The target, a DUF3889 domain-containing protein from an unclassified Bacillus: MARNVEYEQRPAPAYAKWGRIAMQETKRKYPNAQIVDYLHVGRKENPKTTTETFKLWLKQAGREFGVYVTIKFDTKTEKLLQLTIKETNR

The starting binder, a nanobody numbered sequentially along its chain: QVQLQESGGGLVQPGGSLRLSCAASGFTLRNYRMRWYRQAPGEEREFVAFIPADGPFTNYADSVKGRFTISRDNGKNTLYLQMNSLKPEDTAVYFCVATDSSTRSSWGQGTQVTVSS

Structure prediction before any mutation:
């Protein structure tokens, strides 16, 4: 049963925790939409606060649109400070 | 130039399993966002699953969650879709899709999956 060991996950990238939160909060805000794509846009790290930005693509009732999820957190403690979700046309 | 070739489709009974493969050439699969879509006759293409370029996240359509698993083998430059507990509703042509950082998508030609007694 030792099949396809190379499918095992490498250590998660630093933004993985925030990407999961972005997915969860987006699904909470749009419970009838399907998240059909995901992109980690980037990380902006400052000594006090860090921002992670994700782009998610959604499909709801035949309509496709995107959202940017921006997550700001304390750089040292990783305490969530702000999460925003902004719709885009794509 | 990005090229994708799906394989592994076929006829299977309800409750059965299939593993689809999508061989990539002309690019390194590791750097691309990969998805599976499917299309039944007379219907729009339907999202099935995605796996990002970097990271362990996967996501699935609610209709396949718990039954299908998307994975990649970067050493073989191949994307997979393990399909278990297949239902007649899963009958469709399945497409592999690769998307680069600029949102440009390339599609494979598709592989037919038929779930029928």

The site lay where a helical surface of the target, including Tyr15, Ala16, Gly19, Arg20 and Met23, met a strand running from Gln34 to Val41. Pro13 sat in a nearby loop and Trp57 on another strand. All structures and binding effects described here were computed, not measured.

With the starting design as the reference, the first round changed Phe50 to Glu in CDR2. The ring had rested on target Met23 and the stretch from Ile35 to Tyr38. The binder was predicted to attach far less firmly, and no reliable pose emerged. Burying a carboxylate on a largely hydrophobic patch, beside target Asp37, was probably too costly.

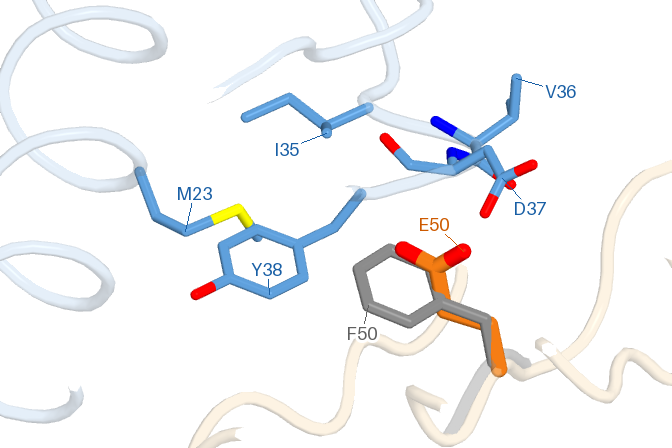
Phe50 to Glu, laid onto the reference pose near Met23 and Ile35 to Tyr38, with the old side chain gray, the new one orange and target residues blue. Dashes in these pictures mark polar contacts in a single prediction; some don't hold up in repeat predictions, and the text doesn't count them.

Round two combined Arg35 to Ile in CDR1 with Phe57 to Trp in CDR2. The arginine had formed a salt bridge with target Asp37, and the phenylalanine had touched target Gly19, Arg20 and Tyr38. The predicted interaction was much weaker than the reference's, with no dependable pose. Either the lost charge or the added bulk could have been responsible.

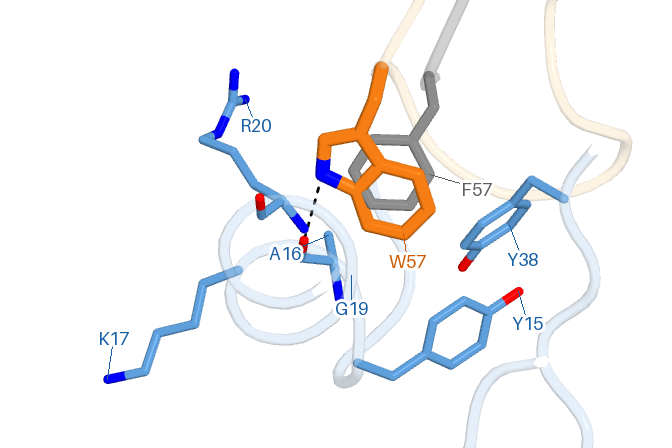
Phe57 to Trp, with target Gly19, Arg20 and Tyr38.

Round three changed Arg35 to His, again at a partner of target Asp37. Modelled in complex, the variant seemed about as good a binder. Histidine lost the salt bridge but stayed against Asp37 and hydrogen-bonded to the backbone of target Val36, which may have compensated. The reference kept its arginine.

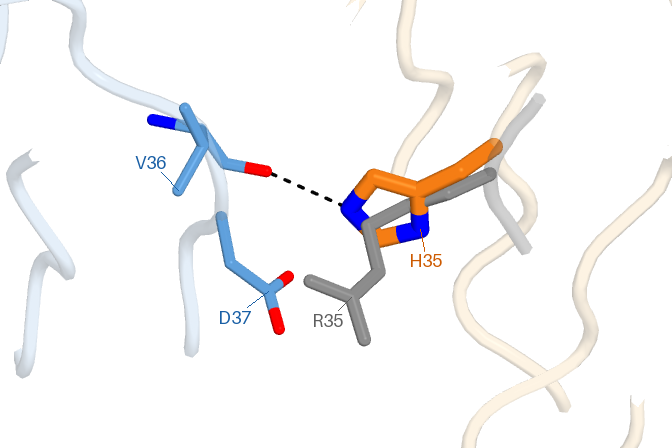
Arg35 to His, with target Val36 and Asp37.

Round four changed Phe50 to Trp, over target Met23 and Ile35 to Tyr38. The variant won on predicted affinity and became the reference. The indole kept those contacts and added a hydrogen bond to the backbone of target Ile35, although binder Arg33 lost its own to the Tyr38 backbone. Tryptophan probably suited the patch by offering both a broad nonpolar face and a donor for the strand.

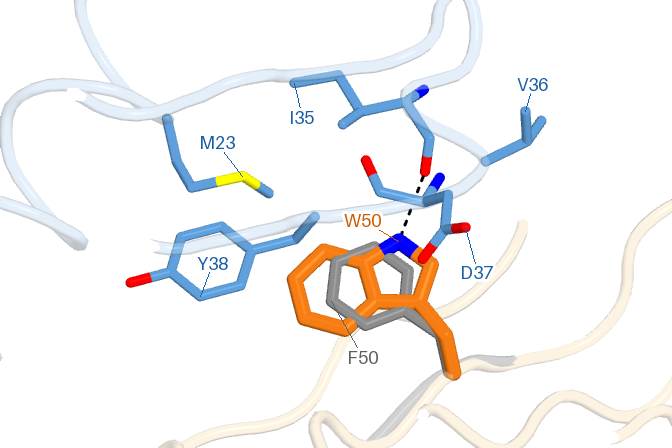
Phe50 to Trp, with target Met23 and Ile35 to Tyr38.

Round five changed Asn59 to Tyr in CDR2. The asparagine had touched target Met23 and hydrogen-bonded to the Ile35 backbone. Predicted affinity fell. Tyrosine lay against both residues but made no such bond, suggesting that the small amide's fit to the strand was worth more than extra surface.

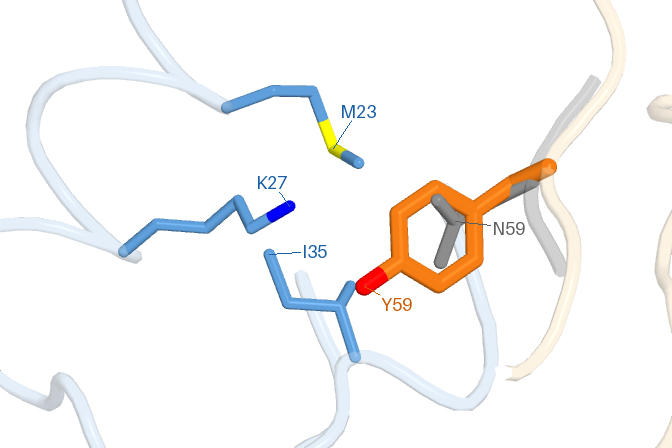
Asn59 to Tyr, with target Met23, Lys27 and Ile35.

Round six changed Arg33 to Lys in CDR1. The arginine had lain against target Asp37, Leu39 and Trp57, forming a salt bridge with the aspartate. The modelled complex showed severely impaired binding and no trustworthy pose. Positive charge alone appeared insufficient, perhaps because lysine lacks the flat guanidinium group that can pair with a carboxylate while lying against nonpolar neighbours.

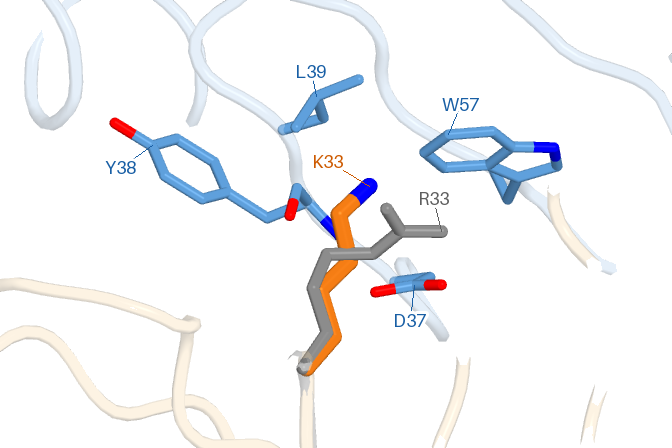
Arg33 to Lys, laid onto the reference pose beside target Asp37, Leu39 and Trp57.

Round seven changed Phe57 to Met, where the ring now touched target Gly19, Arg20, Met23 and Tyr38. This binder was predicted to attach more firmly and became the reference. Methionine kept the helix contacts and let go of Tyr38. A flexible chain may have settled against the helix more easily than a rigid ring, though the contacts alone did not explain the gain.

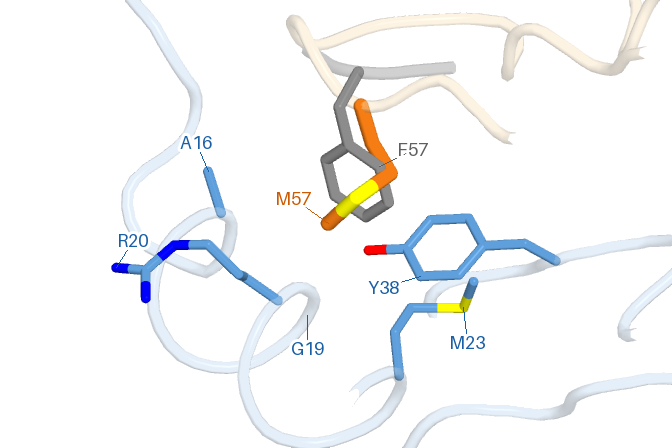
Phe57 to Met, with target Gly19, Arg20, Met23 and Tyr38.

Round eight changed Pro52 to Val, at a CDR2 contact with target Tyr38. The predicted interaction roughly matched that of the reference, which stayed. Valine also touched Tyr38, but the pose shifted: binder Met57 left target Gly19 and Met23, and the hydrogen bond from binder Asp54 to target Tyr15 gave way to a backbone-mediated one. Either small nonpolar residue seemed adequate.

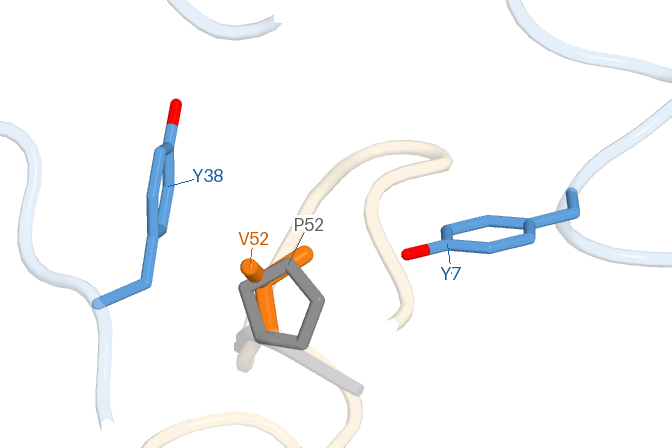
Pro52 to Val, with target Tyr7 and Tyr38.

Round nine changed Arg33 to Asn, replacing the side chain that spanned target Asp37, Leu39 and Trp57. In the model this seemed a far weaker binder, without a convincing pose. Asparagine has neither the charge nor the reach, and together with the lysine result this pointed to a need for arginine itself.

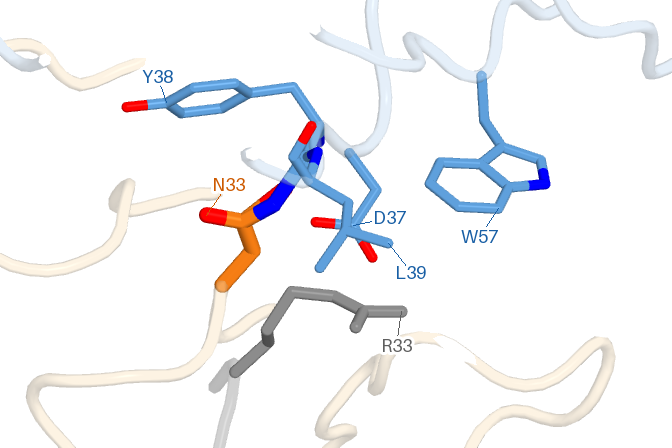
Arg33 to Asn, with target Asp37, Leu39 and Trp57.

Round ten paired Asp54 to Tyr with Met57 to Trp, both in CDR2. The aspartate had hydrogen-bonded to target Tyr15, and the methionine had lain on target Gly19, Arg20 and Met23. The variant lost heavily on predicted affinity and had no reliable pose. Crowding at the helix was plausible, but tryptophan at this position was again accompanied by another change and could not be blamed alone.

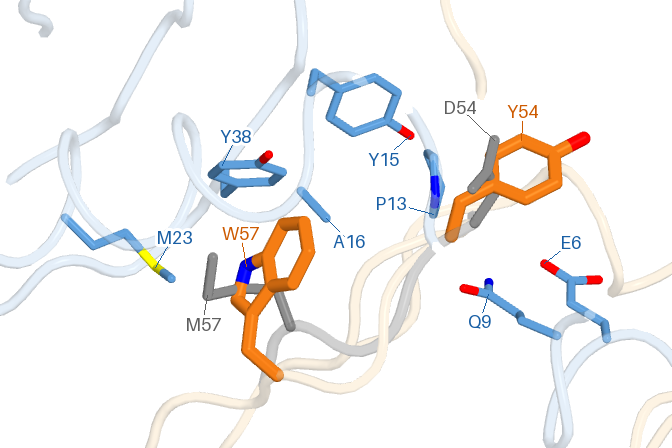
Asp54 to Tyr and Met57 to Trp, with target Pro13, Tyr15, Ala16 and Met23.

Round eleven combined Arg33 to His with Arg35 to Trp. Both arginines had formed salt bridges with target Asp37; Arg33 also touched target Leu39 and Trp57, and Arg35 by now hydrogen-bonded to the Val36 backbone. Computed affinity dropped sharply, and the pose became uncertain. Leaving Asp37 without either charged partner was a likely cause, though the two changes could not be separated.

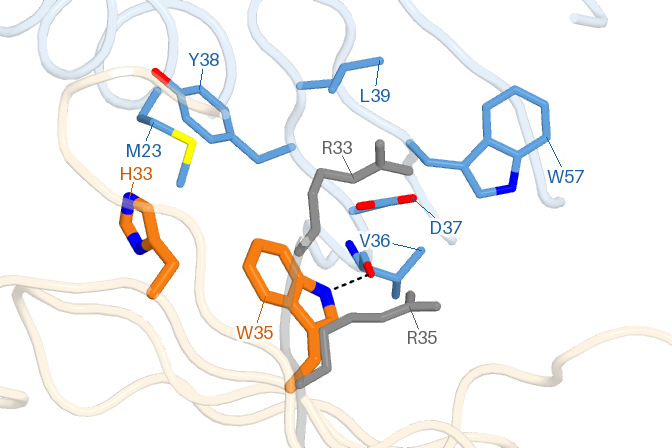
Arg33 to His and Arg35 to Trp, with target Val36, Asp37, Leu39 and Trp57.

Round twelve made two CDR2 changes, Gly55 to Ala and Pro56 to Ile. The glycine had only grazed target Pro13, and the proline had touched target Ala12. Predicted binding was essentially unchanged, so neither was kept. Alanine found no steady partner, while isoleucine reached target Pro13, Tyr15 and Ala16. The broader contact brought the pair no evident benefit.

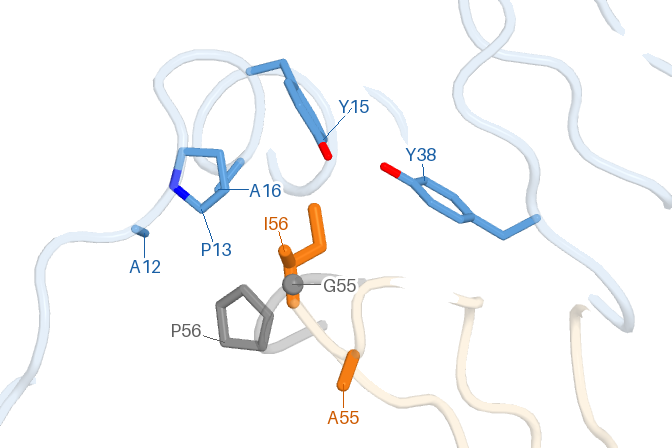
Gly55 to Ala and Pro56 to Ile, with target Ala12, Pro13, Tyr15 and Ala16.

Round thirteen changed Met57 to Val, shortening the side chain on target Gly19, Arg20 and Met23. The binder was expected to attach about as firmly, and methionine stayed. Valine touched target Tyr38 instead; binder Pro56 gained target Ala16, while binder Asp54 lost its bond to Tyr15. This position apparently tolerated more than one way of placing a modest aliphatic group.

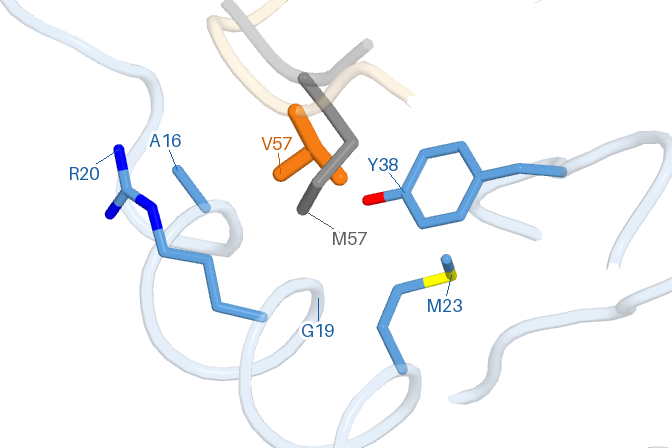
Met57 to Val, with target Gly19, Arg20, Met23 and Tyr38.

Round fourteen changed Arg35 to Leu, at the salt bridge to target Asp37 and the hydrogen bond to the Val36 backbone. The computed interaction was weaker than the reference's. Leucine scarcely reached either residue. Since histidine had been tolerated earlier, the position probably needed polar bonding to the strand more than a full charge.

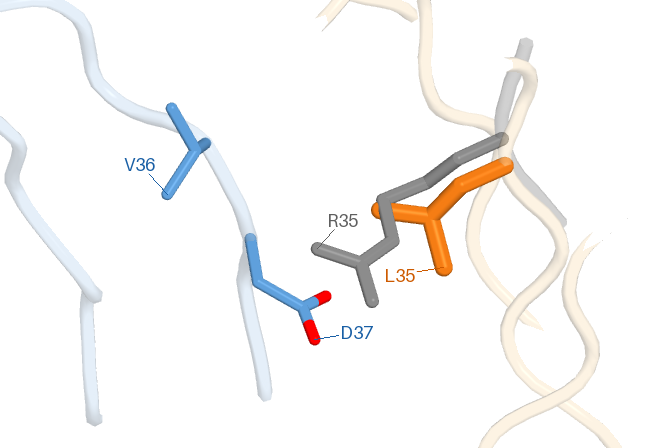
Arg35 to Leu, with target Val36 and Asp37.

Round fifteen changed Arg30 to Gln in CDR1, where the arginine had sat near the like charge of target Arg10. The modelled variant seemed no different as a binder and was not retained. Glutamine made no lasting contact, so any repulsion it relieved was presumably minor.

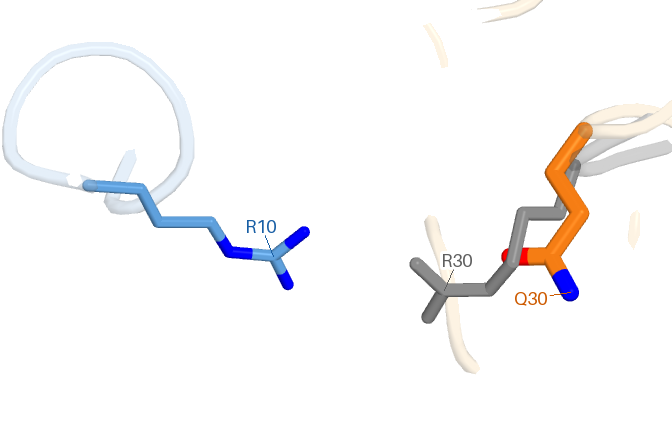
Arg30 to Gln, with target Arg10.

Round sixteen changed Trp50 to Phe, restoring the original ring over target Met23 and Ile35 to Tyr38. The variant lost to the reference on predicted affinity. Phenylalanine touched the same residues but could not hydrogen-bond to the Ile35 backbone, and a salt bridge from binder Asp54 to target Arg10 did not make up the difference. This supported a role for the indole's donor, though its larger face may also have mattered.

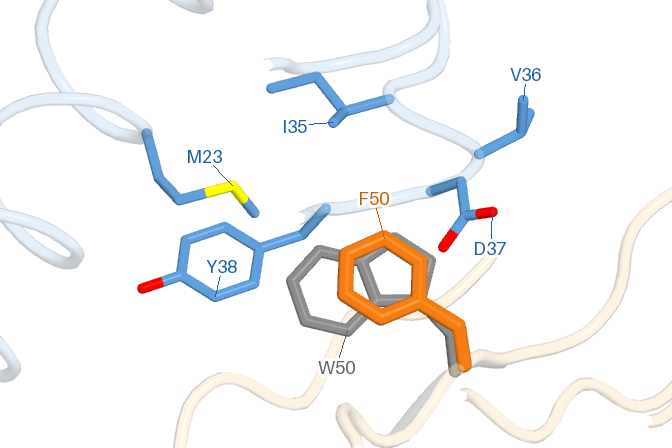
Trp50 to Phe, with target Met23 and Ile35 to Tyr38.

Round seventeen combined Pro56 to Ser in CDR2 with Ser101 to Arg in CDR3. The proline had touched target Ala12, while the serine had no steady partner. Predicted affinity rose, and both changes entered the reference. Ser56 lay against target Pro13, Arg101 hydrogen-bonded to the backbone of target Val41, and binder Arg30 was no longer near Arg10. Extending the interface along the strand may have helped, but neither change was tested alone.

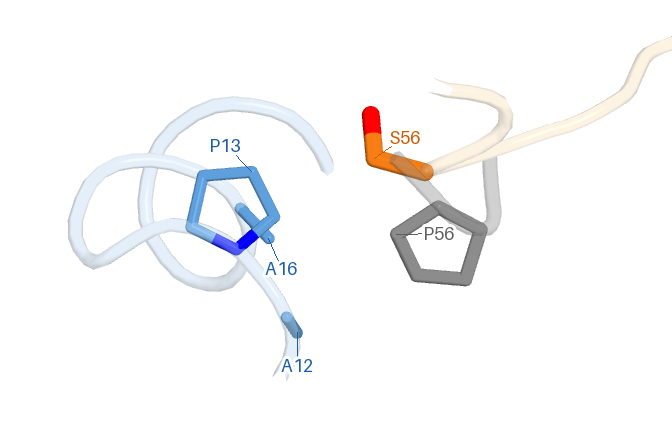
Pro56 to Ser, with target Ala12, Pro13 and Ala16.

That design was the best overall, with a confidently modelled interface and far better predicted binding than the start. It carried Phe50 to Trp, Pro56 to Ser, Phe57 to Met and Ser101 to Arg.

Its sequence: QVQLQESGGGLVQPGGSLRLSCAASGFTLRNYRMRWYRQAPGEEREFVAWIPADGSMTNYADSVKGRFTISRDNGKNTLYLQMNSLKPEDTAVYFCVATDRSTRSSWGQGTQVTVSS

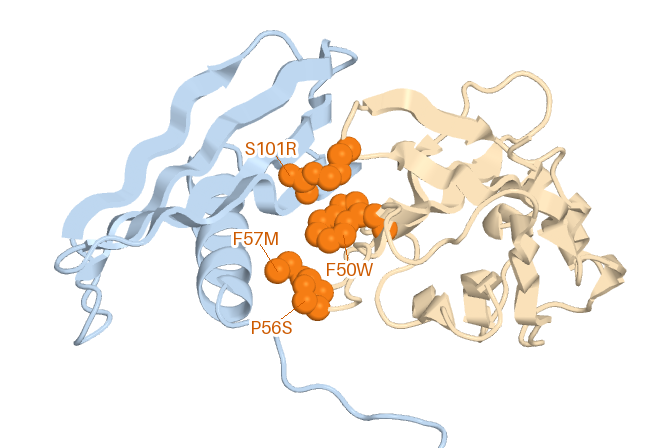
The final complex, with the target pale blue, the binder pale orange and the changed side chains as orange spheres.

The predictions favored a binder that combined hydrophobic packing with hydrogen bonds to the target strand's backbone. Binder position 33 needed arginine against target Asp37, Leu39 and Trp57, and position 50 did best with tryptophan over target Met23 and Ile35 to Tyr38. Around these, the models favored arginine or histidine at 35, asparagine at 59, and a moderate aliphatic residue such as methionine at 57. Ser56 and Arg101 were favored as a pair, while positions 30, 52 and 55 tolerated the changes tried. The predictions argued against replacing Arg33, putting an acid at 50, or trading the polar bonds at 35 and 59 for nonpolar bulk, and more tentatively against tryptophan at 57.